The target is a bacterial nuclear transport factor 2 family protein.

Target sequence: MSAETPSTEVLRATLEAYFAAIAARDPKRIASVFAEDCEIEDPVGSPIHHGRDGVVGLFASGVAALASHVKITVLAALPSGNSIATHWTMTARGKAGREIEAEGIDVLQVDSQGQIVRAKGYWNASAFRQMLAAN

Starting minibinder sequence: SAIEKLKERFERIVEKYQPKMERLAEEAEEDGDDDAKVIVLAFNYFIKQIEFVFDKYPNDDPETLDEIEELLDAFDDYFD

A model of the two together, with the target as the first chain:
């Protein structure tokens, strides 16, 4: 269970798959990047959601429900140990066609198989959802 | 009060869609329909998010009231 520390190459591949799935707005694809017994706290300070169903519910009620288009740009990605911290920006288009922007930091803890076991998002998700819902 | 009116609206939205979501959940389980399961999870998690906003902030915060109203609009519109 003490998994081998994932390689830097594995950490970066997991990060790429994570953001690609989010940009596709596909909650099942997003959840498939996670381990079955994962946790997600997004944003930090909100309730922790457990397992792939928790990941599906979080994203299905968020960007997948509220946005018609999502683009994510990675500004920095810093592997450390079994984790990768990333600074990102996101442009999303609401149903009325208006684009909004968000910025944040995610820290992903990854097992040796490349699956996310814990994710933490540092961003103002409330403001983002409100702006998307209004559009 | 404004917060109590929003809580009543929230309850009405849940009552409006919950029977449909219960039927959809039964169909998803019987048919193994993963797309239907995603919709039901979205419904349940909209509820969890809105409840969290109601619980986290003190009453009468204008920004919180605006956030709740926008979330209720999105909730009602998405499942309509």
């Amino acid at each position: 269970m003490s998994a081998e520390t994932p390689s830097t190459e594995v950490l970066r591949a997991t990060l790429e798959a994570y953001f690609a799935a989010i940009a596709a707005r596909d909650p099942k694809r997003i959840a498939s990047v996670f381990a079955e017994d994962c946790e997600i706290e997004d944003p930090v300070g909100s309730p922790i959601h457990h397992g792939r169903d928790g990941v599906v519910g979080l994203f299905a009620s968020g960007v997948a429900a509220l946005a018609s288009h999502v683009k994510i740009t990675v500004l920095a990605a810093l592997p450390s140990g079994n984790s990768i911290a990333t600074h990102w920006t996101m442009t999303a288009r609401g149903k009325a066609g208006r684009e909004i922007e968000a910025e944040g930091i995610d820290v992903l803890q990854v097992d040796s198989q490349g699956q996310i076991v814990r994710a933490k998002g540092y961003w103002n998700a409330s403001a983002f959802r409100q702006m998307l819902a209004a559009n | 009060s404004a917060i109590e009116k929003l809580k009543e609206r929230f309850e009405r939205i849940v009552e409006k869609y919950q029977p449909k979501m219960e039927r959809l959940a039964e169909e998803a389980e019987e048919d193994g329909d993963d797309d239907a399961k995603v919709i039901v999870l979205a419904f349940n998690y909209f509820i969890k998010q809105i409840e969290f906003v109601f619980d986290k902030y003190p009453n009468d915060d204008p920004e919180t009231l605006d956030e709740i109203e926008e979330l209720l609009d999105a909730f009602d519109d998405y499942f309509d």

All structures and binding effects described here were computed with a model, and none was measured.

The first candidate carried Q49→F + F52→T in the binder's second helix, and it was predicted to bind far worse. Q49 had hydrogen-bonded to the target's S61 and R129, while F52 had rested against target loop residues S46 and P47. Phenylalanine cannot make those bonds, and threonine offers much less nonpolar surface. No reliable pose emerged, so neither swap could be blamed alone. The starting design remained the template, the running best on which each candidate was built.

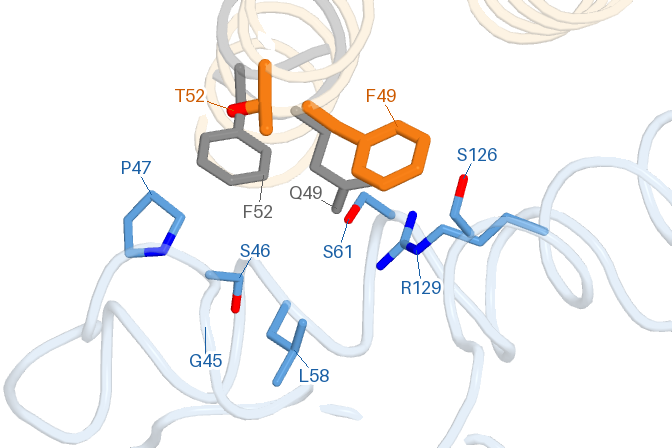
Q49→F + F52→T near target S46, P47, S61 and R129, with old side chains in gray, new ones in orange and target residues in blue. The close-ups each come from a single predicted structure, whose polar contacts are dashed; the text counts only contacts that most of the models share.

With F46→V + F52→L, predicted affinity fell sharply. Binder F46 had lain against target S61 and A65, so the pair removed aromatic rings from separate parts of the interface, and the model could not settle on a complex. Smaller aliphatic side chains may have covered too little surface, though their individual effects were unresolved.

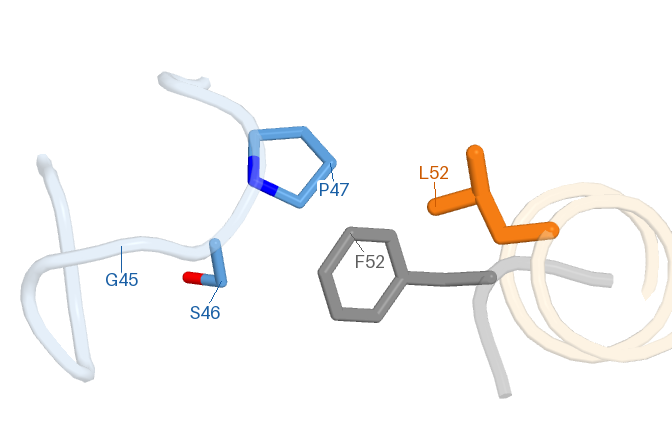
F52→L beside target G45, S46 and P47.

A42→V was expected to hurt badly. The alanine, on the binder's second helix, had sat against target A60, and with valine there was no dependable pose. Where helices meet this closely, a branched side chain probably does not fit.

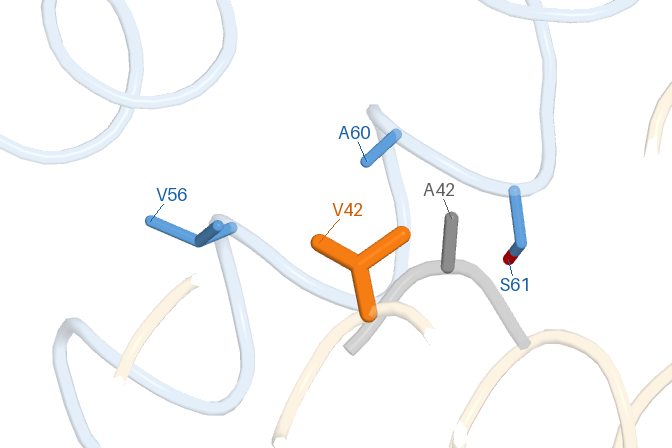
A42→V among target V56, A60 and S61.

E70→Q, in the binder's third helix, left predicted binding about the same. The glutamate had leaned on target Q130 and A134, whereas glutamine only grazed these and A133. Neither the charge nor that packing seemed essential, and the template was kept.

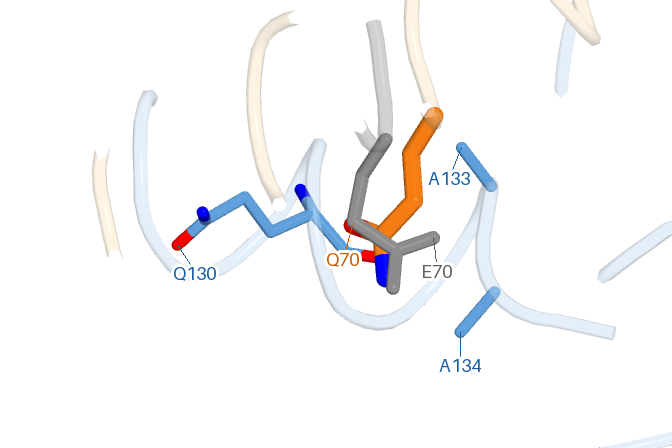
E70→Q near target Q130, A133 and A134.

The predicted effect of F46→L was neutral. Leucine kept the contact with target S61 but not with A65. Binder Q49 lost its hydrogen bonds, while new contacts formed from binder A42, Y45 and K48 to target S61, L58 and H49, respectively. Gains and losses may have cancelled, and the swap was not retained.

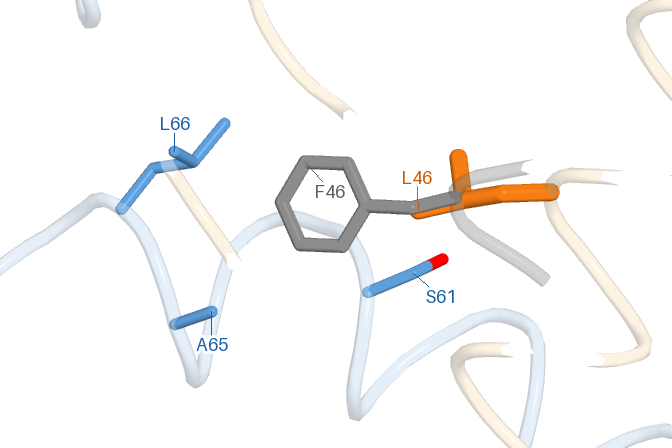
F46→L beside target S61, A65 and L66.

K48→L outperformed the template in silico. Neither side chain at this second-helix position touched the target steadily, so the contacts did not explain the gain. Leucine does suit helices and might have steadied the binder, but that was conjecture. This candidate became the template.

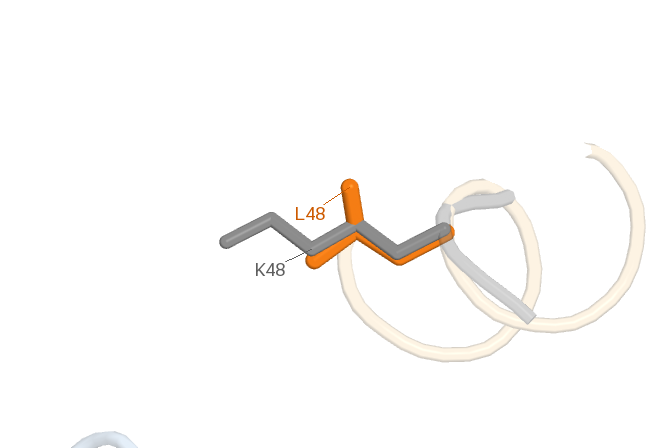
K48→L, with no target residue close enough to be drawn.

For L41→A + Y78→D, the predicted effect was strongly negative. Binder L41 had covered target D53 and V56, and Y78, at the end of the third helix, had met target A65. The candidate had no convincing pose. Shortening the leucine removes hydrophobic surface, and aspartate is a poor partner for a methyl group, so either swap could have been responsible.

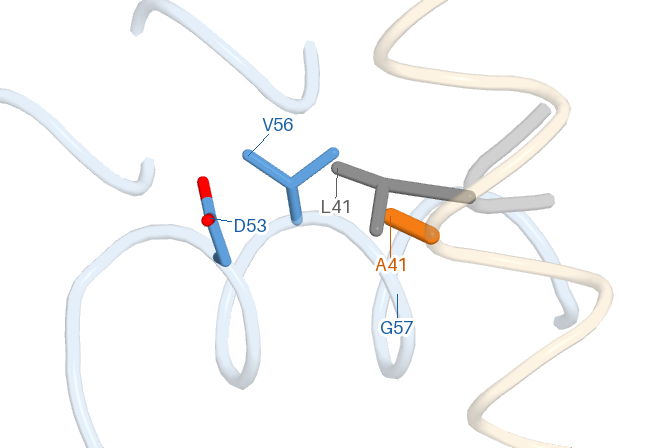
L41→A facing target D53, V56 and G57.

F46→W performed about as well as the template in silico. Phenylalanine had touched target S61, A65 and L66, whereas tryptophan hydrogen-bonded to S61 and lay against it and R129. The pose shifted: binder Y45 reached target L58 and S61, and binder L48 reached H49, but the binder's D35 salt bridge to target K28 and its A42 contact with A60 disappeared. The larger ring apparently traded some contacts for others, and it was not adopted here.

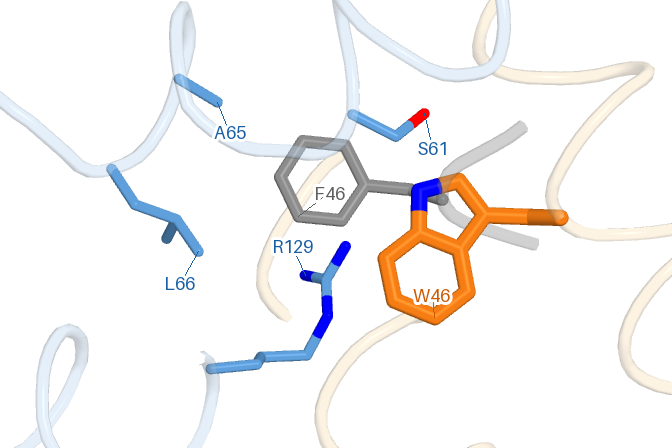
F46→W among target S61, A65, L66 and R129.

Predicted affinity dropped steeply with D35→W. The aspartate, early in the binder's second helix, had formed a salt bridge with target K28, and tryptophan found no lasting partner. Neighbouring binder D34 took over the bridge, while binder E70 lost touch with target A134. Since a bridge survived, the cost may have come partly from placing a bulky, unpartnered ring at a charged edge.

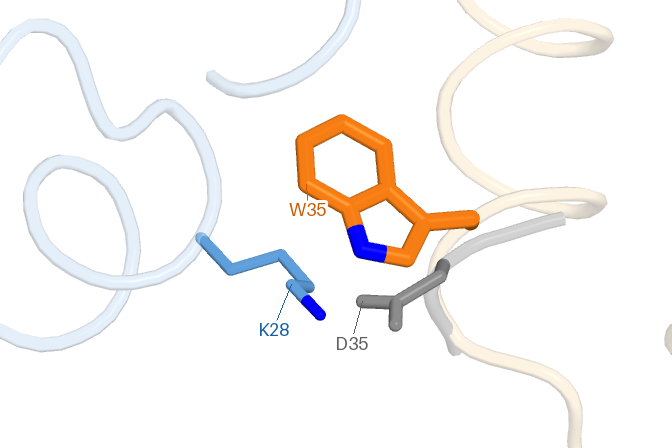
D35→W next to target K28.

K37→E + Q49→R underperformed by a wide margin in silico and yielded no trustworthy pose. Binder K37 had paired with target D53, and Q49 had hydrogen-bonded to target S61 and R129. The swaps would put an acid opposite D53 and a base beside R129. Repulsion was plausible at both sites, but their shares could not be separated.

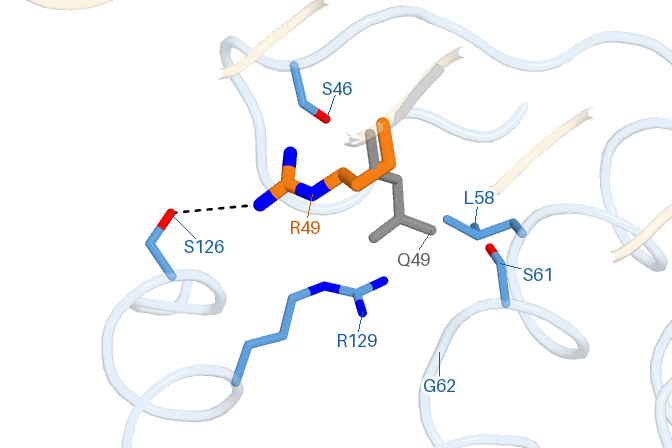
Q49→R near target L58, S61, S126 and R129.

The candidate with V38→Y was predicted to bind much worse. Tyrosine touched the same target residues as valine had, P27, K28 and V56, so the contacts alone gave no reason. Possibly a niche that suited a compact side chain held the large ring only under strain.

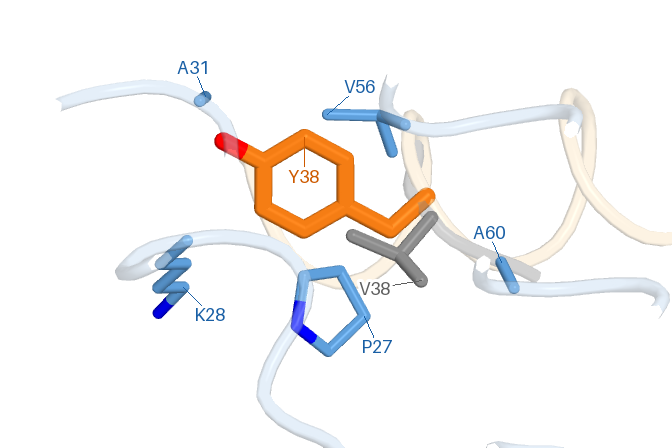
V38→Y against target P27, K28 and V56.

Y45→I had a large negative predicted effect. The tyrosine, midway along the binder's second helix, had lain across target H49, G54 and G57, and with isoleucine the binder could not be placed reliably. Isoleucine branches close to the backbone and has no polar group, which may have made it awkward so near the target helix.

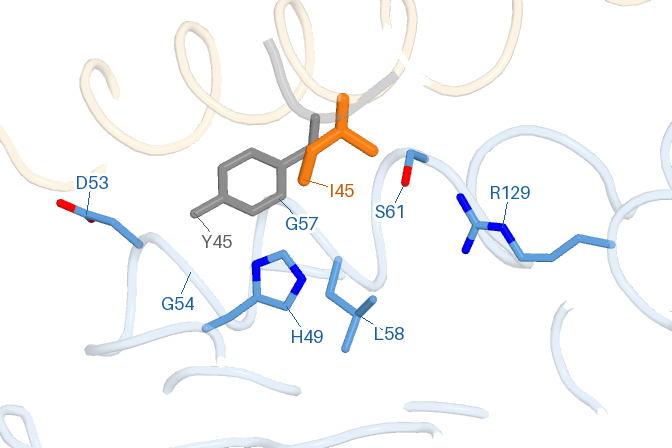
Y45→I near target H49, G54, G57 and S61.

With Y45→S, predicted affinity rose sharply. In place of the tyrosine's broad contact, serine nestled against target G57 and hydrogen-bonded to its backbone and to target H49 and S61. Binder A42 now reached target S61, and binder L48 met P47 and H49. Binder F46, E67 and E70 lost their links to target A65, S126 and A134, respectively. A small hydroxyl side chain probably let the helix sit closer while satisfying polar groups, which isoleucine could not do. This became the template, with L48 carried along.

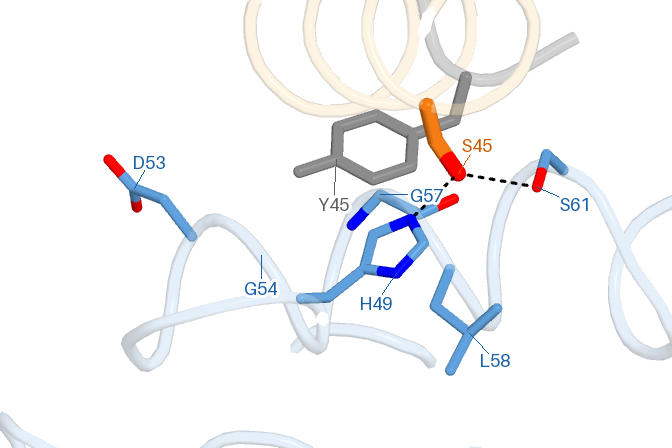
Y45→S beside target H49, G57 and S61.

L71→N made little difference to predicted binding. The leucine, on the binder's third helix, had rested on target R129, and asparagine made no persistent contact. Elsewhere, binder Y78 gained a hydrogen bond to the backbone of target A60, binder E70 left target Q130, and the bridge to target K28 passed from binder D35 to D34. The leucine's contact thus looked dispensable, but the template stood.

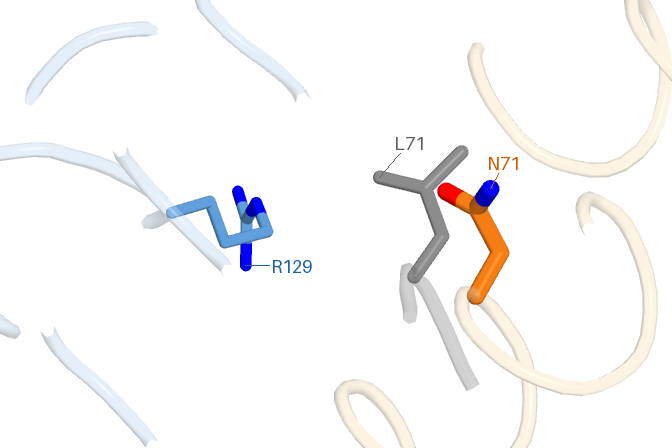
L71→N beside target R129.

F46→W + A74→E was expected to help. Tryptophan lay against target S61, as phenylalanine had. On the binder's third helix, A74 had only brushed target R129, but the longer glutamate formed a salt bridge with it and packed against target L66. Binder E67 also came to rest on target S126. The new charge pair was a likely contributor, since F46→W alone had been neutral. However, that comparison predated S45, and A74→E was never tried alone, so the credit stayed with the pair. Both swaps entered the template.

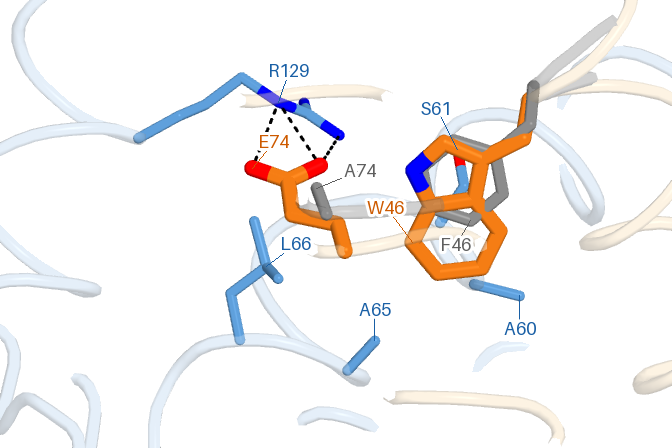
F46→W + A74→E near target S61, L66 and R129.

A42→G lowered predicted affinity. Alanine had fitted against target A60 and S61, while glycine scarcely reached them or G57. Binder E67 also lost contact with target S126, and binder E70 with R129 and Q130. Glycine removes the methyl group and tends to loosen helices. Taken with the valine result, this suggested a space sized for alanine.

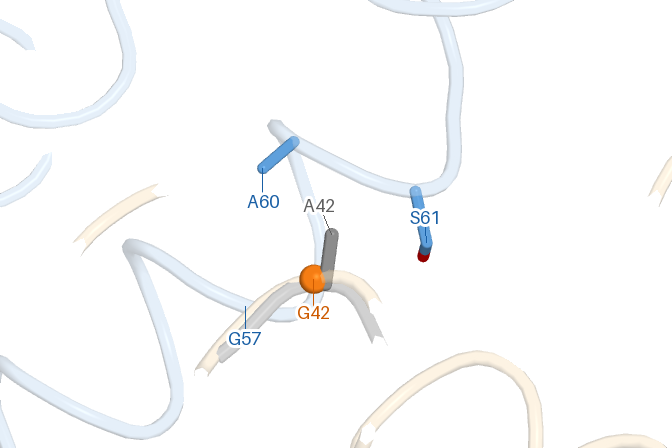
A42→G facing target G57, A60 and S61.

F54→I was predicted to bind about as well as the template. Neither side chain at this position in the binder's second helix engaged the target consistently, which fitted the lack of change. The swap was not kept.

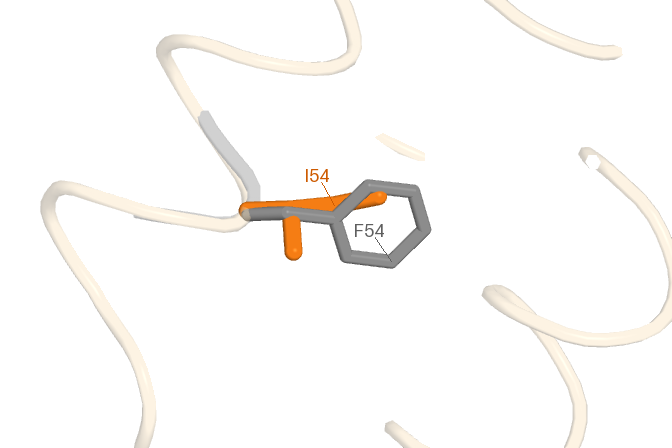
F54→I, with no target residue near enough to be shown.

The best design overall carried Y45→S + F46→W + K48→L + A74→E. It was predicted to bind far better than the starting design, with a confidently modelled interface.

Final sequence: SAIEKLKERFERIVEKYQPKMERLAEEAEEDGDDDAKVIVLAFNSWILQIEFVFDKYPNDDPETLDEIEELLDEFDDYFD

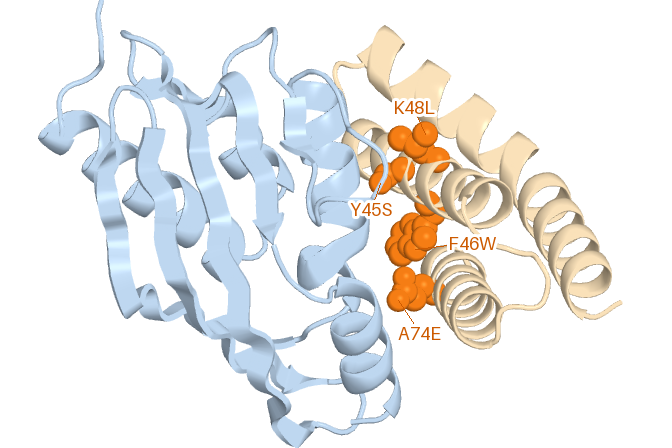
The whole final complex, with the target in pale blue, the binder in pale orange and side chains that differ from the start as orange spheres.

Against this target, the predictions favored a binder whose second helix lay close to the target helix running through D53, G57 and S61, with small side chains at the centre. Binder position 45 did best as serine, hydrogen-bonding to target H49, S61 and the G57 backbone. Position 42 did best as alanine against target A60 and S61, and position 38 preferred compact valine to tyrosine against P27, K28 and V56.

Larger nonpolar binder residues surrounded that centre: L41 on target D53 and V56, L48 on P47 and H49, F52 on the G45–P47 loop, and Y78 on A65. L41, F52 and Y78 were changed only in paired swaps, so their individual worth remained uncertain, as did that of Q49, which hydrogen-bonded to target S61. Binder position 46 accepted leucine, phenylalanine or tryptophan. Around the edges, the favored design matched charges, with binder D35 opposite target K28, K37 opposite D53, and E74, introduced along with W46, opposite R129. Binder positions 54, 70 and 71 tolerated the swaps tried.

The predictions argued against branched side chains at binder positions 42 and 45, glycine at 42, and large rings at 35 and 38. On the less specific evidence of paired swaps, they also disfavored stripping away the surrounding nonpolar residues or facing target D53 and R129 with like charges.